# A minibinder for a GyrI-like domain-containing protein from Methanomassiliicoccales

Target sequence: MTSIEIVNTKETPAIAIREKVKVAEIPAVMGRMYGELFPHLGKDVRCIGPPFALYHSWEGEVMDMEVGFPIAGKGIETGNVKTIMLPAVRAAVATHLGPYDRLTDTYNLMMEWMKANGHTPAAFMWEEYLNNPQEVPPDKLMTRLYWPIL

Starting binder sequence: MTLKEAIEAIKKEPKLSEKKKKEMVKYLEALEDFAEDNDDAEAILSSINFMVEYIEYELRKAGLEELLKDVKEGLRELSREVRRRFS

The two are predicted to dock like this:
């Protein structure tokens, strides 16, 4: 059973790449985007949490998607790789347990919950990928969803 | 097959363009460095998954199912090494 909570997130530095991506190509393009980020992570720009994808818009077949890693240390700016701040916001948070192609079920549940509780969702949201489908069965795959509330 | 052996197989694959070989090798070697240089097991394991997605797309598009199998085995072996390090 999916549990939805309101949390106050902390402003967190991240390195990220932002691209407009066709929905059908998201898995391959995300892999490339993370591949471009890997060389910039190490002891000086240290990854401190799971990879994320932030969706600035998701209408139609093209998504405005920003992927990255939260970091400690001094960020960088080089080419398409930027330092951004994951925001400090009030957010509805849920953990999706299951395959990625069922994420819409959890999004719909979060939207219904926010409506029932008098919350208005923001125009952006992000996902954190907590484990690996190569290592767990589909029913144990975990994706944490953050949907800011206005 | 280890990921290093899979990278060598990519370098030798005549059906891949030199541009695509260089791209794949770059990302896989950077993933190895990321896995070695970082202490967040969940981040590393999740990143391996996204690399599998990229490799799967590119190698299936090229009709290279046997190479794909070898590269996936190399990535799976990397995952096991990460788990041993953080167990």
């Amino acid at each position: 059973m999916t549990s939805i909570e309101i949390v106050n997130t902390k402003e967190t530095p991240a390195i990220a790449i932002r691209e407009k991506v066709k929905v059908a190509e998201i898995p391959a393009v995300m892999g490339r985007m993370y591949g471009e980020l890997f060389p910039h992570l190490g002891k000086d720009v240290r990854c401190i949490g799971p990879p994320f994808a932030l969706y600035h818009s998701w209408e139609g077949e093209v998504m405005d998607m920003e992927v990255g890693f939260p970091i400690a240390g001094k960020g960088i700016e080089t080419g398409n790789v930027k330092t951004i701040m994951l925001p400090a916001v009030r957010a509805a948070v849920a953990t999706h347990l299951g395959p990625y192609d069922r994420l819409t079920d959890t999004y719909n549940l979060m939207m219904e919950w926010m409506k029932a509780n008098g919350h208005t969702p923001a125009a952006f949201m992000w996902e954190e990928y907590l484990n690996n489908p190569q290592e767990v069965p589909p029913d144990k795959l975990m994706t944490r969803l953050y949907w800011p509330i206005l | 097959m280890t990921l290093k052996e899979a990278i060598e197989a990519i370098k030798k694959e005549p059906k891949l363009s030199e541009k695509k070989k260089k791209e794949m090798v770059k990302y896989l070697e950077a993933l190895e460095d990321f896995a070695e240089d970082n202490d967040d097991a969940e981040a590393i394991l999740s990143s391996i998954n996204f690399m599998v997605e990229y490799i799967e797309y590119e190698l299936r598009k090229a009709g290279l199912e046997e190479l794909l199998k070898d590269v996936k085995e190399g990535l799976r072996e990397l995952s096991r090494e990460v788990r041993r390090r953080f167990s």

Nothing here was measured experimentally; the structures and the effects on binding are all computational predictions.

## Helix 3 and its neighbours

Round 1 changed binder Ser46 to Gln. From what the model says, this likely had no effect on binding, and the starting design remained the incumbent. The serine, on helix 3, had rested against target Pro51 and Tyr129 and hydrogen bonded to the backbone of Tyr129 and Asn131. Glutamine kept the packing but not those bonds. Elsewhere, binder Asn49 gained a hydrogen bond to target Gln134 and binder Phe50 reached target Pro51, while binder Val52 and Ser79 lost contacts. The gains and losses may have cancelled.

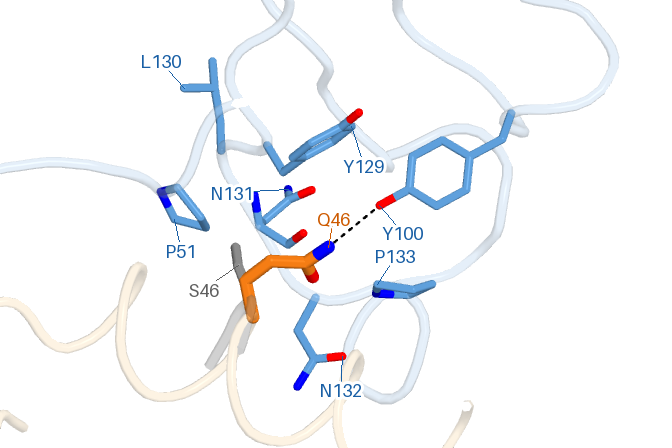
Binder Ser46 to Gln near target Pro51, Tyr129 and Asn131, with the old side chain in gray, the new one in orange and target residues in blue. Only one of the repeated predictions is pictured each time, with dashes for its possible hydrogen bonds; the text follows the consensus of the predictions, so the two can differ.

Round 2 checked binder Glu23 to Arg, Ala30 to Arg and Ser47 to Gln in silico; the set looked like a major downgrade. No reliable bound arrangement emerged. Glu23 had only grazed target Arg32, but Ala30 on helix 2 and Ser47 on helix 3 had both lain against target Phe38, with Ala30 also meeting Pro39. Long polar side chains may have crowded that nonpolar surface, though no single mutation could be blamed.

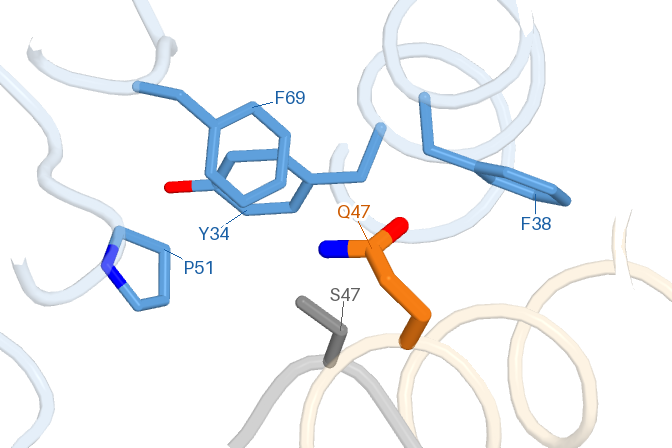
Binder Ser47 to Gln beside target Tyr34, Phe38, Pro51 and Phe69.

In round 3, the predicted effect of binder Phe50 to Gly was a large reduction in target engagement relative to the incumbent. The model could not place this variant with confidence. The phenylalanine ring had extended from helix 3 to target Met30, Tyr34 and Tyr129, a sulfur-containing and aromatic patch well suited to it. Glycine offers nothing to fill that space and also tends to destabilize helices, so both effects may have contributed.

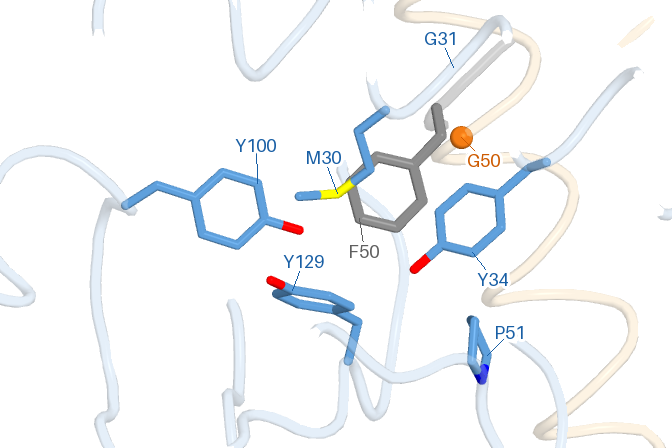
Binder Phe50 to Gly among target Met30, Tyr34 and Tyr129.

## The binder loop and the flanking helices

Round 4 combined binder Lys26 to Asp, Asn38 to Tyr and Asp40 to Asn. According to the model, binding likely fell sharply, and no convincing complex formed. Lys26 on helix 2 had made a salt bridge with target Glu36, which aspartate would replace with a pairing of like charges. In the binder loop, Asn38 and Asp40 had hydrogen bonded to the backbone of target Cys47 and Gly49, respectively. Disturbing these polar links together may have been too costly.

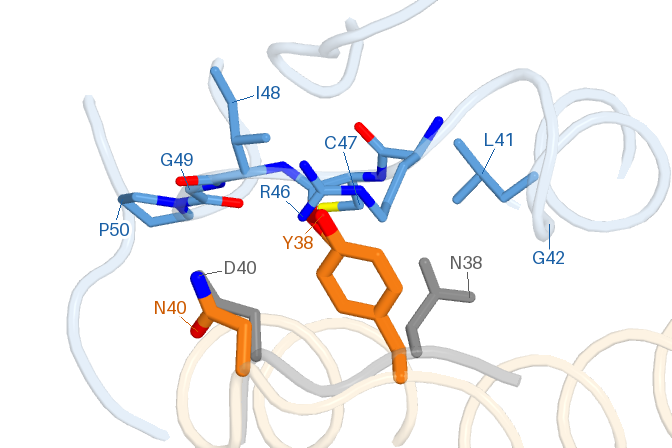
Binder Asn38 to Tyr and Asp40 to Asn alongside target Arg46, Cys47, Ile48 and Gly49.

Round 5 put binder Ala43 to Met, Phe50 to Met and Tyr57 to Lys through the calculation, and they looked like a steep downgrade. Their contacts could not be read because the placement was uncertain. Ala43 had lightly brushed target Cys47, Gly49, Pro50, Pro51 and Phe69, so there may have been little room for methionine. Helix 3 also gave up the rings that had met target Met30, Tyr34 and Tyr129 (Phe50) and target Ala28 (Tyr57). Either crowding or lost aromatic packing could have accounted for the result.

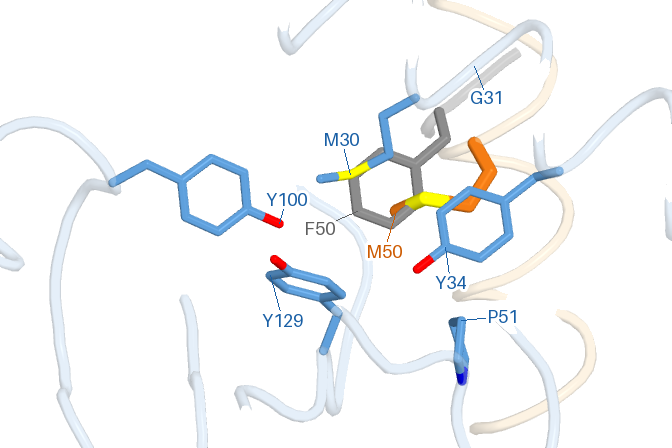
Binder Phe50 to Met facing target Met30, Tyr34 and Tyr129.

Round 6 introduced binder Leu45 to Val, Ser47 to Leu and Ser79 to Ala. Predicted engagement was far below the incumbent's, with no dependable binding position. Leu45 had used its backbone to hydrogen bond to target Asn132, and Ser79 on helix 4 had hydrogen bonded to target Glu135, which alanine's side chain cannot do. Leucine at 47 would suit target Phe38 chemically but may have been too bulky for the serine's place. The effects were not separated.

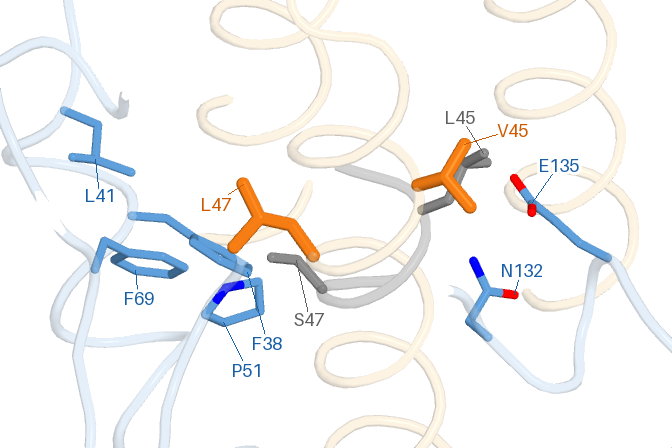
Binder Ser47 to Leu and Leu45 to Val, with target Phe38, Phe69, Asn132 and Glu135.

Round 7 changed binder Glu23 to Phe, Ala30 to Asp and Asn38 to Gln. The model suggested that binding was greatly diminished, and it found no trustworthy complex. Glu23 had been peripheral, but aspartate at 30 would bring a charge to where alanine's methyl group had met target Phe38 and Pro39. The longer amide at 38 might also have missed the hydrogen bond to the target Cys47 backbone. Both explanations remained conjecture.

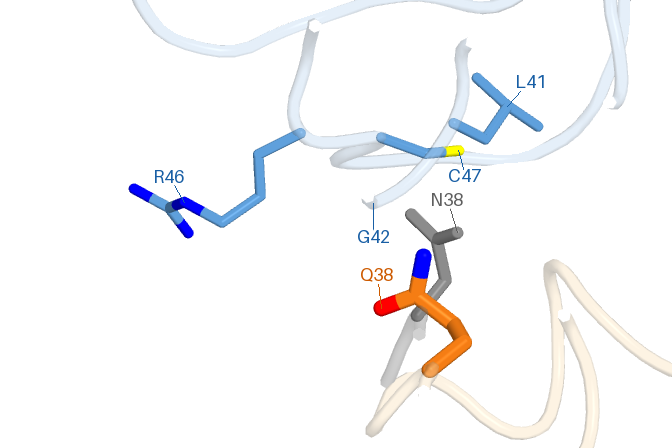
Binder Asn38 to Gln near target Leu41, Arg46 and Cys47.

## The surface around target Glu36 and Phe38

Round 8 examined binder Tyr27 to Glu, Ala43 to Leu and Ile48 to Arg in silico; together they looked like a severe downgrade. The bound arrangement was unresolved. Tyr27 had lain across target Arg32, Gly35 and Glu36 and hydrogen bonded to Glu36, an acid that glutamate could repel. Leucine added bulk at position 43. Binder Ile48 had made no lasting target contact, so any harm from arginine there may have come through the binder's own fold.

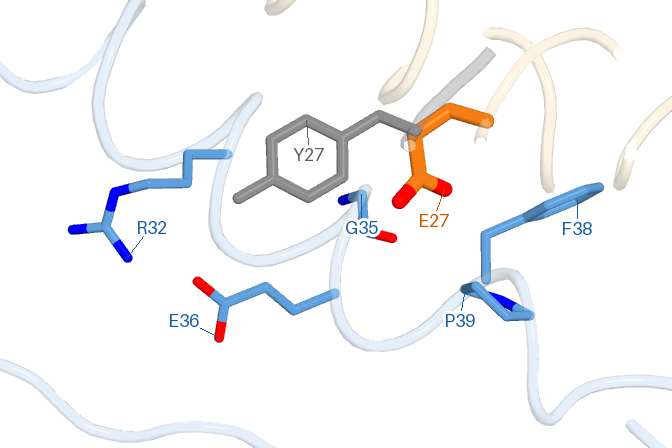
Binder Tyr27 to Glu opposite target Arg32, Gly35 and Glu36.

In round 9, the computed effect of binder Leu31 to Ile was reduced engagement relative to the incumbent. Both isomers touched target Phe38 from helix 2, and the differences appeared nearby. Binder Phe34 lost its packing with target Phe38 and Phe69, and binder Tyr27 lost its hydrogen bond to target Glu36, although binder Lys26 picked up target Pro39. Isoleucine branches closer to the backbone, which may have shifted how the helix sat.

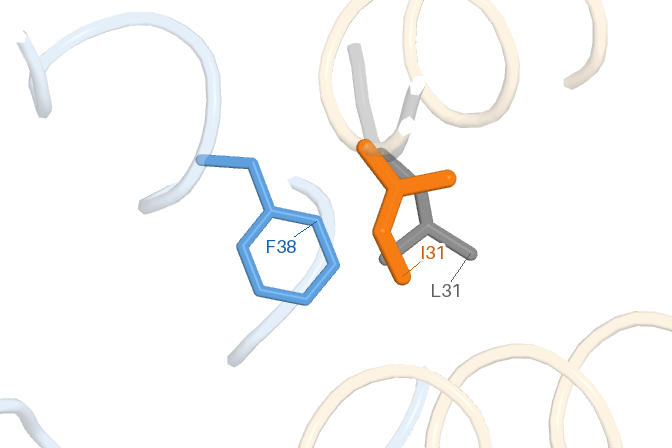
Binder Leu31 to Ile next to target Phe38.

## Along target residues 47 to 51 and 129 to 135

Round 10 changed binder Asp40 to Met. From what the model says, this likely enhanced binding, and the variant became the incumbent. The loop aspartate had touched target Gly49 and hydrogen bonded to its backbone, whereas methionine lay against target Cys47 and Ile48. A flexible nonpolar chain plausibly suited that surface better than a charge that is costly to remove from water. The gain came even though binder Asn38 lost its bond to the target Cys47 backbone. Further along, binder Leu45 took over packing against target Asn132 from binder Asn49, which now hydrogen bonded to target Gln134.

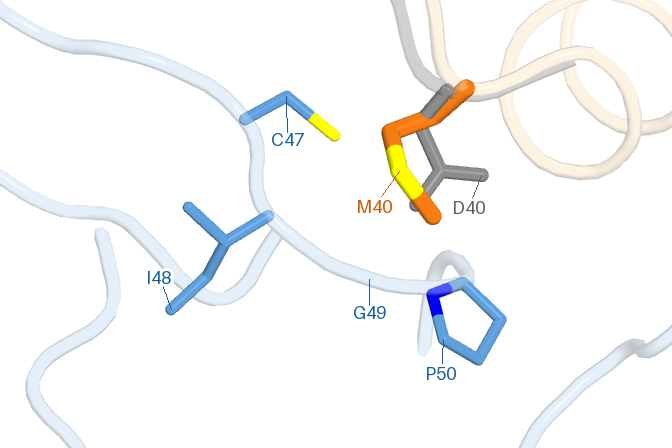
Binder Asp40 to Met beside target Cys47, Ile48 and Gly49.

Round 11 checked binder Glu42 to Val, Ser46 to Gln and Asn49 to Glu on the Met40 background. In silico this looked like an upgrade, and all three helix 3 mutations were carried forward. Valine kept the glutamate's contact with target Leu130 and added Pro50, both natural partners for a nonpolar group. Gln46 gave up the serine's backbone hydrogen bonds but spread from target Pro51 onto Tyr129 and Asn132. Glu49, like the asparagine, met target Pro133 and hydrogen bonded to Gln134.

Binder Arg83 also gained a bond to the target Gln134 backbone, while binder Lys26 and Tyr27 lost their polar links to target Glu36, and binder Leu45 lost its bond to target Asn132. Broader packing may have outweighed those losses. Gln46 alone had been neutral in the starting design, and the credit here belonged to the combination.

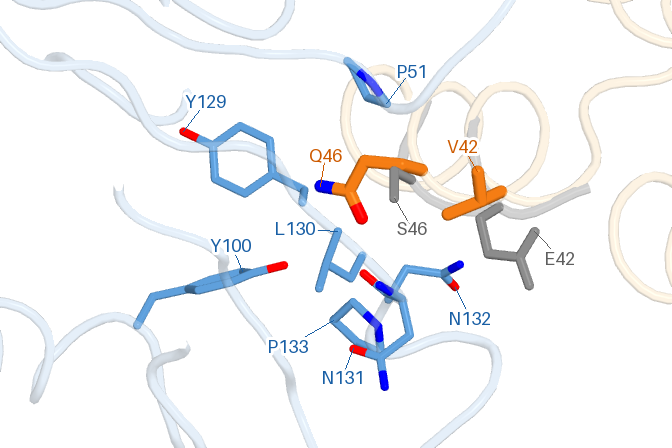
Binder Ser46 to Gln and Glu42 to Val near target Pro51, Tyr129, Leu130 and Asn132.

## Helix 1

In round 12, binder Ala9 to Lys gave predicted engagement comparable to the incumbent's and was not kept. Neither side chain made steady contact with the target. The position presumably lay too far from the interface for the added length and charge to matter.

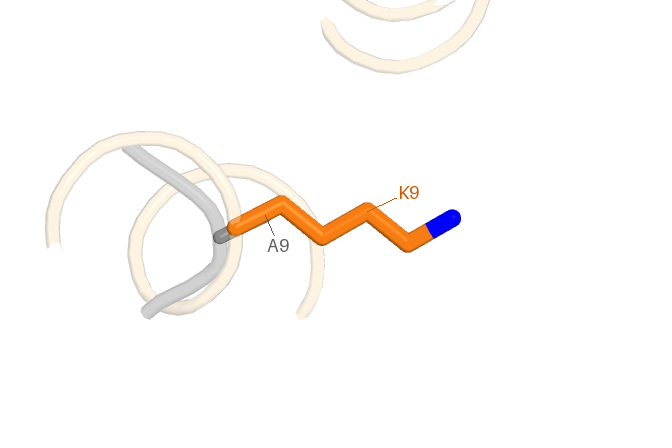
Binder Ala9 to Lys, with no target residue close enough to be drawn.

## Helices 2 and 3 against the target's helical face

Round 13 changed binder Lys26 to Val, Tyr27 to Glu and Glu53 to Met. By the model's account, binding likely weakened a great deal. Valine lost the lysine's contact with target Pro39. Glu27 still touched target Arg32 and Gly35 but put its negative charge close to target Glu36. Met53 kept the contact with target Pro27, and binder Gln46 gained a hydrogen bond to target Tyr100. Repulsion at 27 was a plausible cause and fitted round 8, although that mutation was never tried alone.

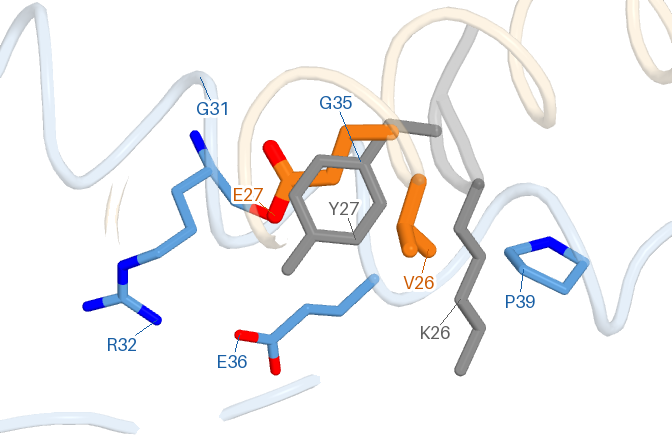
Binder Tyr27 to Glu and Lys26 to Val facing target Arg32, Gly35, Glu36 and Pro39.

Round 14 assessed binder Phe50 to Ala computationally, and it looked like a large downgrade. The ring had reached target Met30, Tyr34, Pro51 and Tyr129, while alanine reached only Tyr34. Binder Leu45 recovered its backbone bond to target Asn132, and binder Arg83 traded its bond to target Gln134 for packing on Glu135. Because alanine favors helices, the result pointed to lost side-chain packing, which could also explain the glycine outcome in round 3.

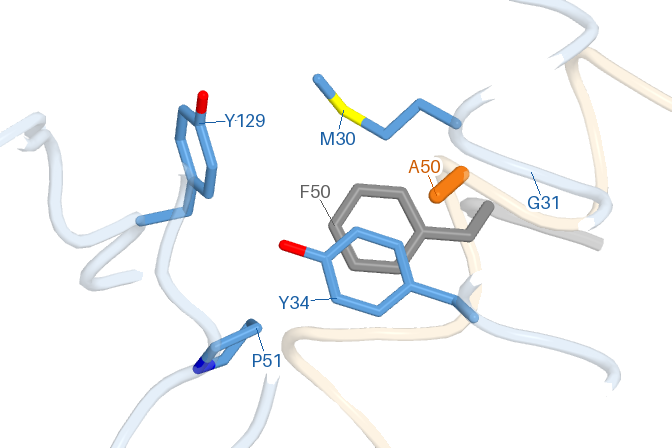
Binder Phe50 to Ala amid target Met30, Tyr34, Pro51 and Tyr129.

Round 15 combined binder Glu23 to Arg, Tyr27 to Gly and Glu53 to Asp. Modelled engagement was about level with the incumbent, which stayed in place. Gly27 gave up the tyrosine's packing and only skimmed target Gly35 and Phe38. Arg23 formed a salt bridge with target Glu36 and lay against target Arg32 despite their like charges. Asp53 still met target Pro27, and binder Phe34 regained target Phe38. These new contacts may have offset the missing ring, and glycine, unlike glutamate, brought no charge toward Glu36.

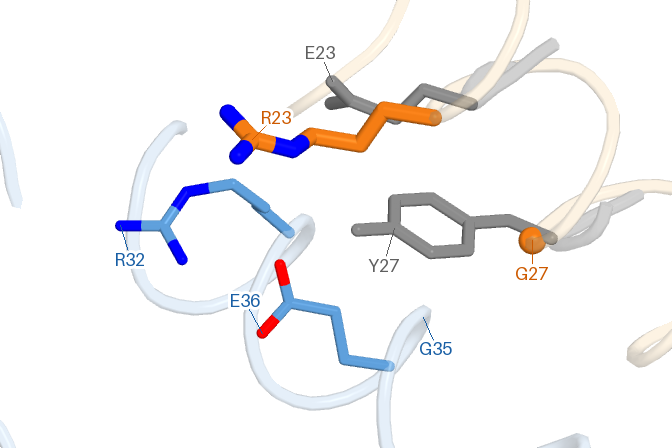
Binder Tyr27 to Gly and Glu23 to Arg near target Arg32, Gly35 and Glu36.

Round 16 changed binder Asn38 to Asp, Ser47 to His and Glu53 to Gln. The model indicated that binding likely dropped steeply, and it gave no credible placement. Asn38 had been only loosely in touch with target Arg46 and Cys47, and position 53 had kept its contact with target Pro27 through other substitutions. That made histidine crowding target Phe38 a reasonable suspect, consistent with the other enlargements of Ser47, though unproven.

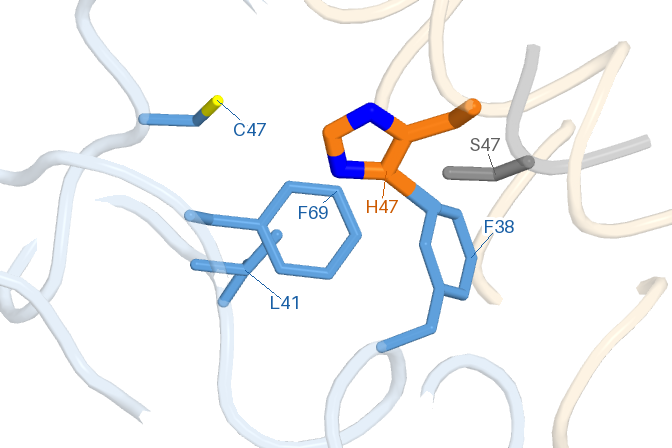
Binder Ser47 to His beside target Phe38, Leu41, Cys47 and Phe69.

## What the target wants from a binder

The best design overall was the incumbent from round 11, carrying Asp40 to Met, Glu42 to Val, Ser46 to Gln and Asn49 to Glu. It was predicted to bind far better than the start, with a confidently modelled interface.

Final binder sequence: MTLKEAIEAIKKEPKLSEKKKKEMVKYLEALEDFAEDNDMAVAILQSIEFMVEYIEYELRKAGLEELLKDVKEGLRELSREVRRRFS

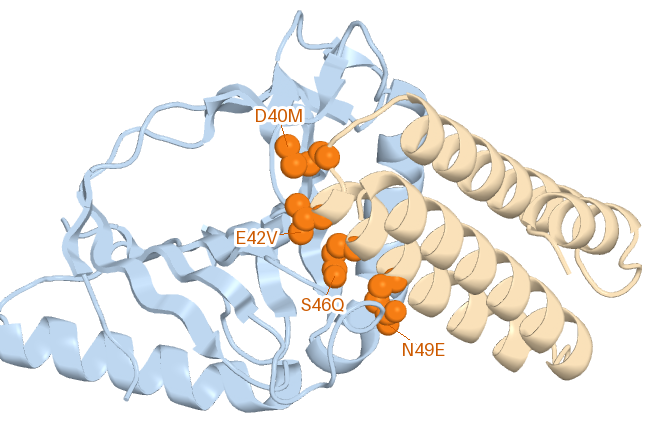
The whole final complex, with the target in pale blue, the binder in pale orange and the side chains that differ from the start as orange spheres.

The predictions favored a largely nonpolar interface with a big aromatic ring at binder position 50, against target Met30, Tyr34, Pro51 and Tyr129. Around target Phe38, they preferred leucine to isoleucine at binder 31, accompanied by the small Ala30 and Ser47. Binder Phe34, Met51 and Tyr54 added packing but were never varied.

At the edges, the predictions favored methionine at binder 40 along target Cys47 to Gly49. They also favored binder Val42, Gln46 and Glu49 as a set, placing a nonpolar group by target Pro50 and Leu130, a longer amide across Pro51, Tyr129 and Asn132, and a hydrogen-bond partner at Gln134. Both improvements gave up some hydrogen bonds while extending packing.

The clearest things to avoid were shrinking binder Phe50 and putting isoleucine at 31. With less certainty, since they appeared only in combinations, the predictions also disfavored larger side chains at binder 43 and 47, charges at 30, and acids at 26 or 27 facing target Glu36.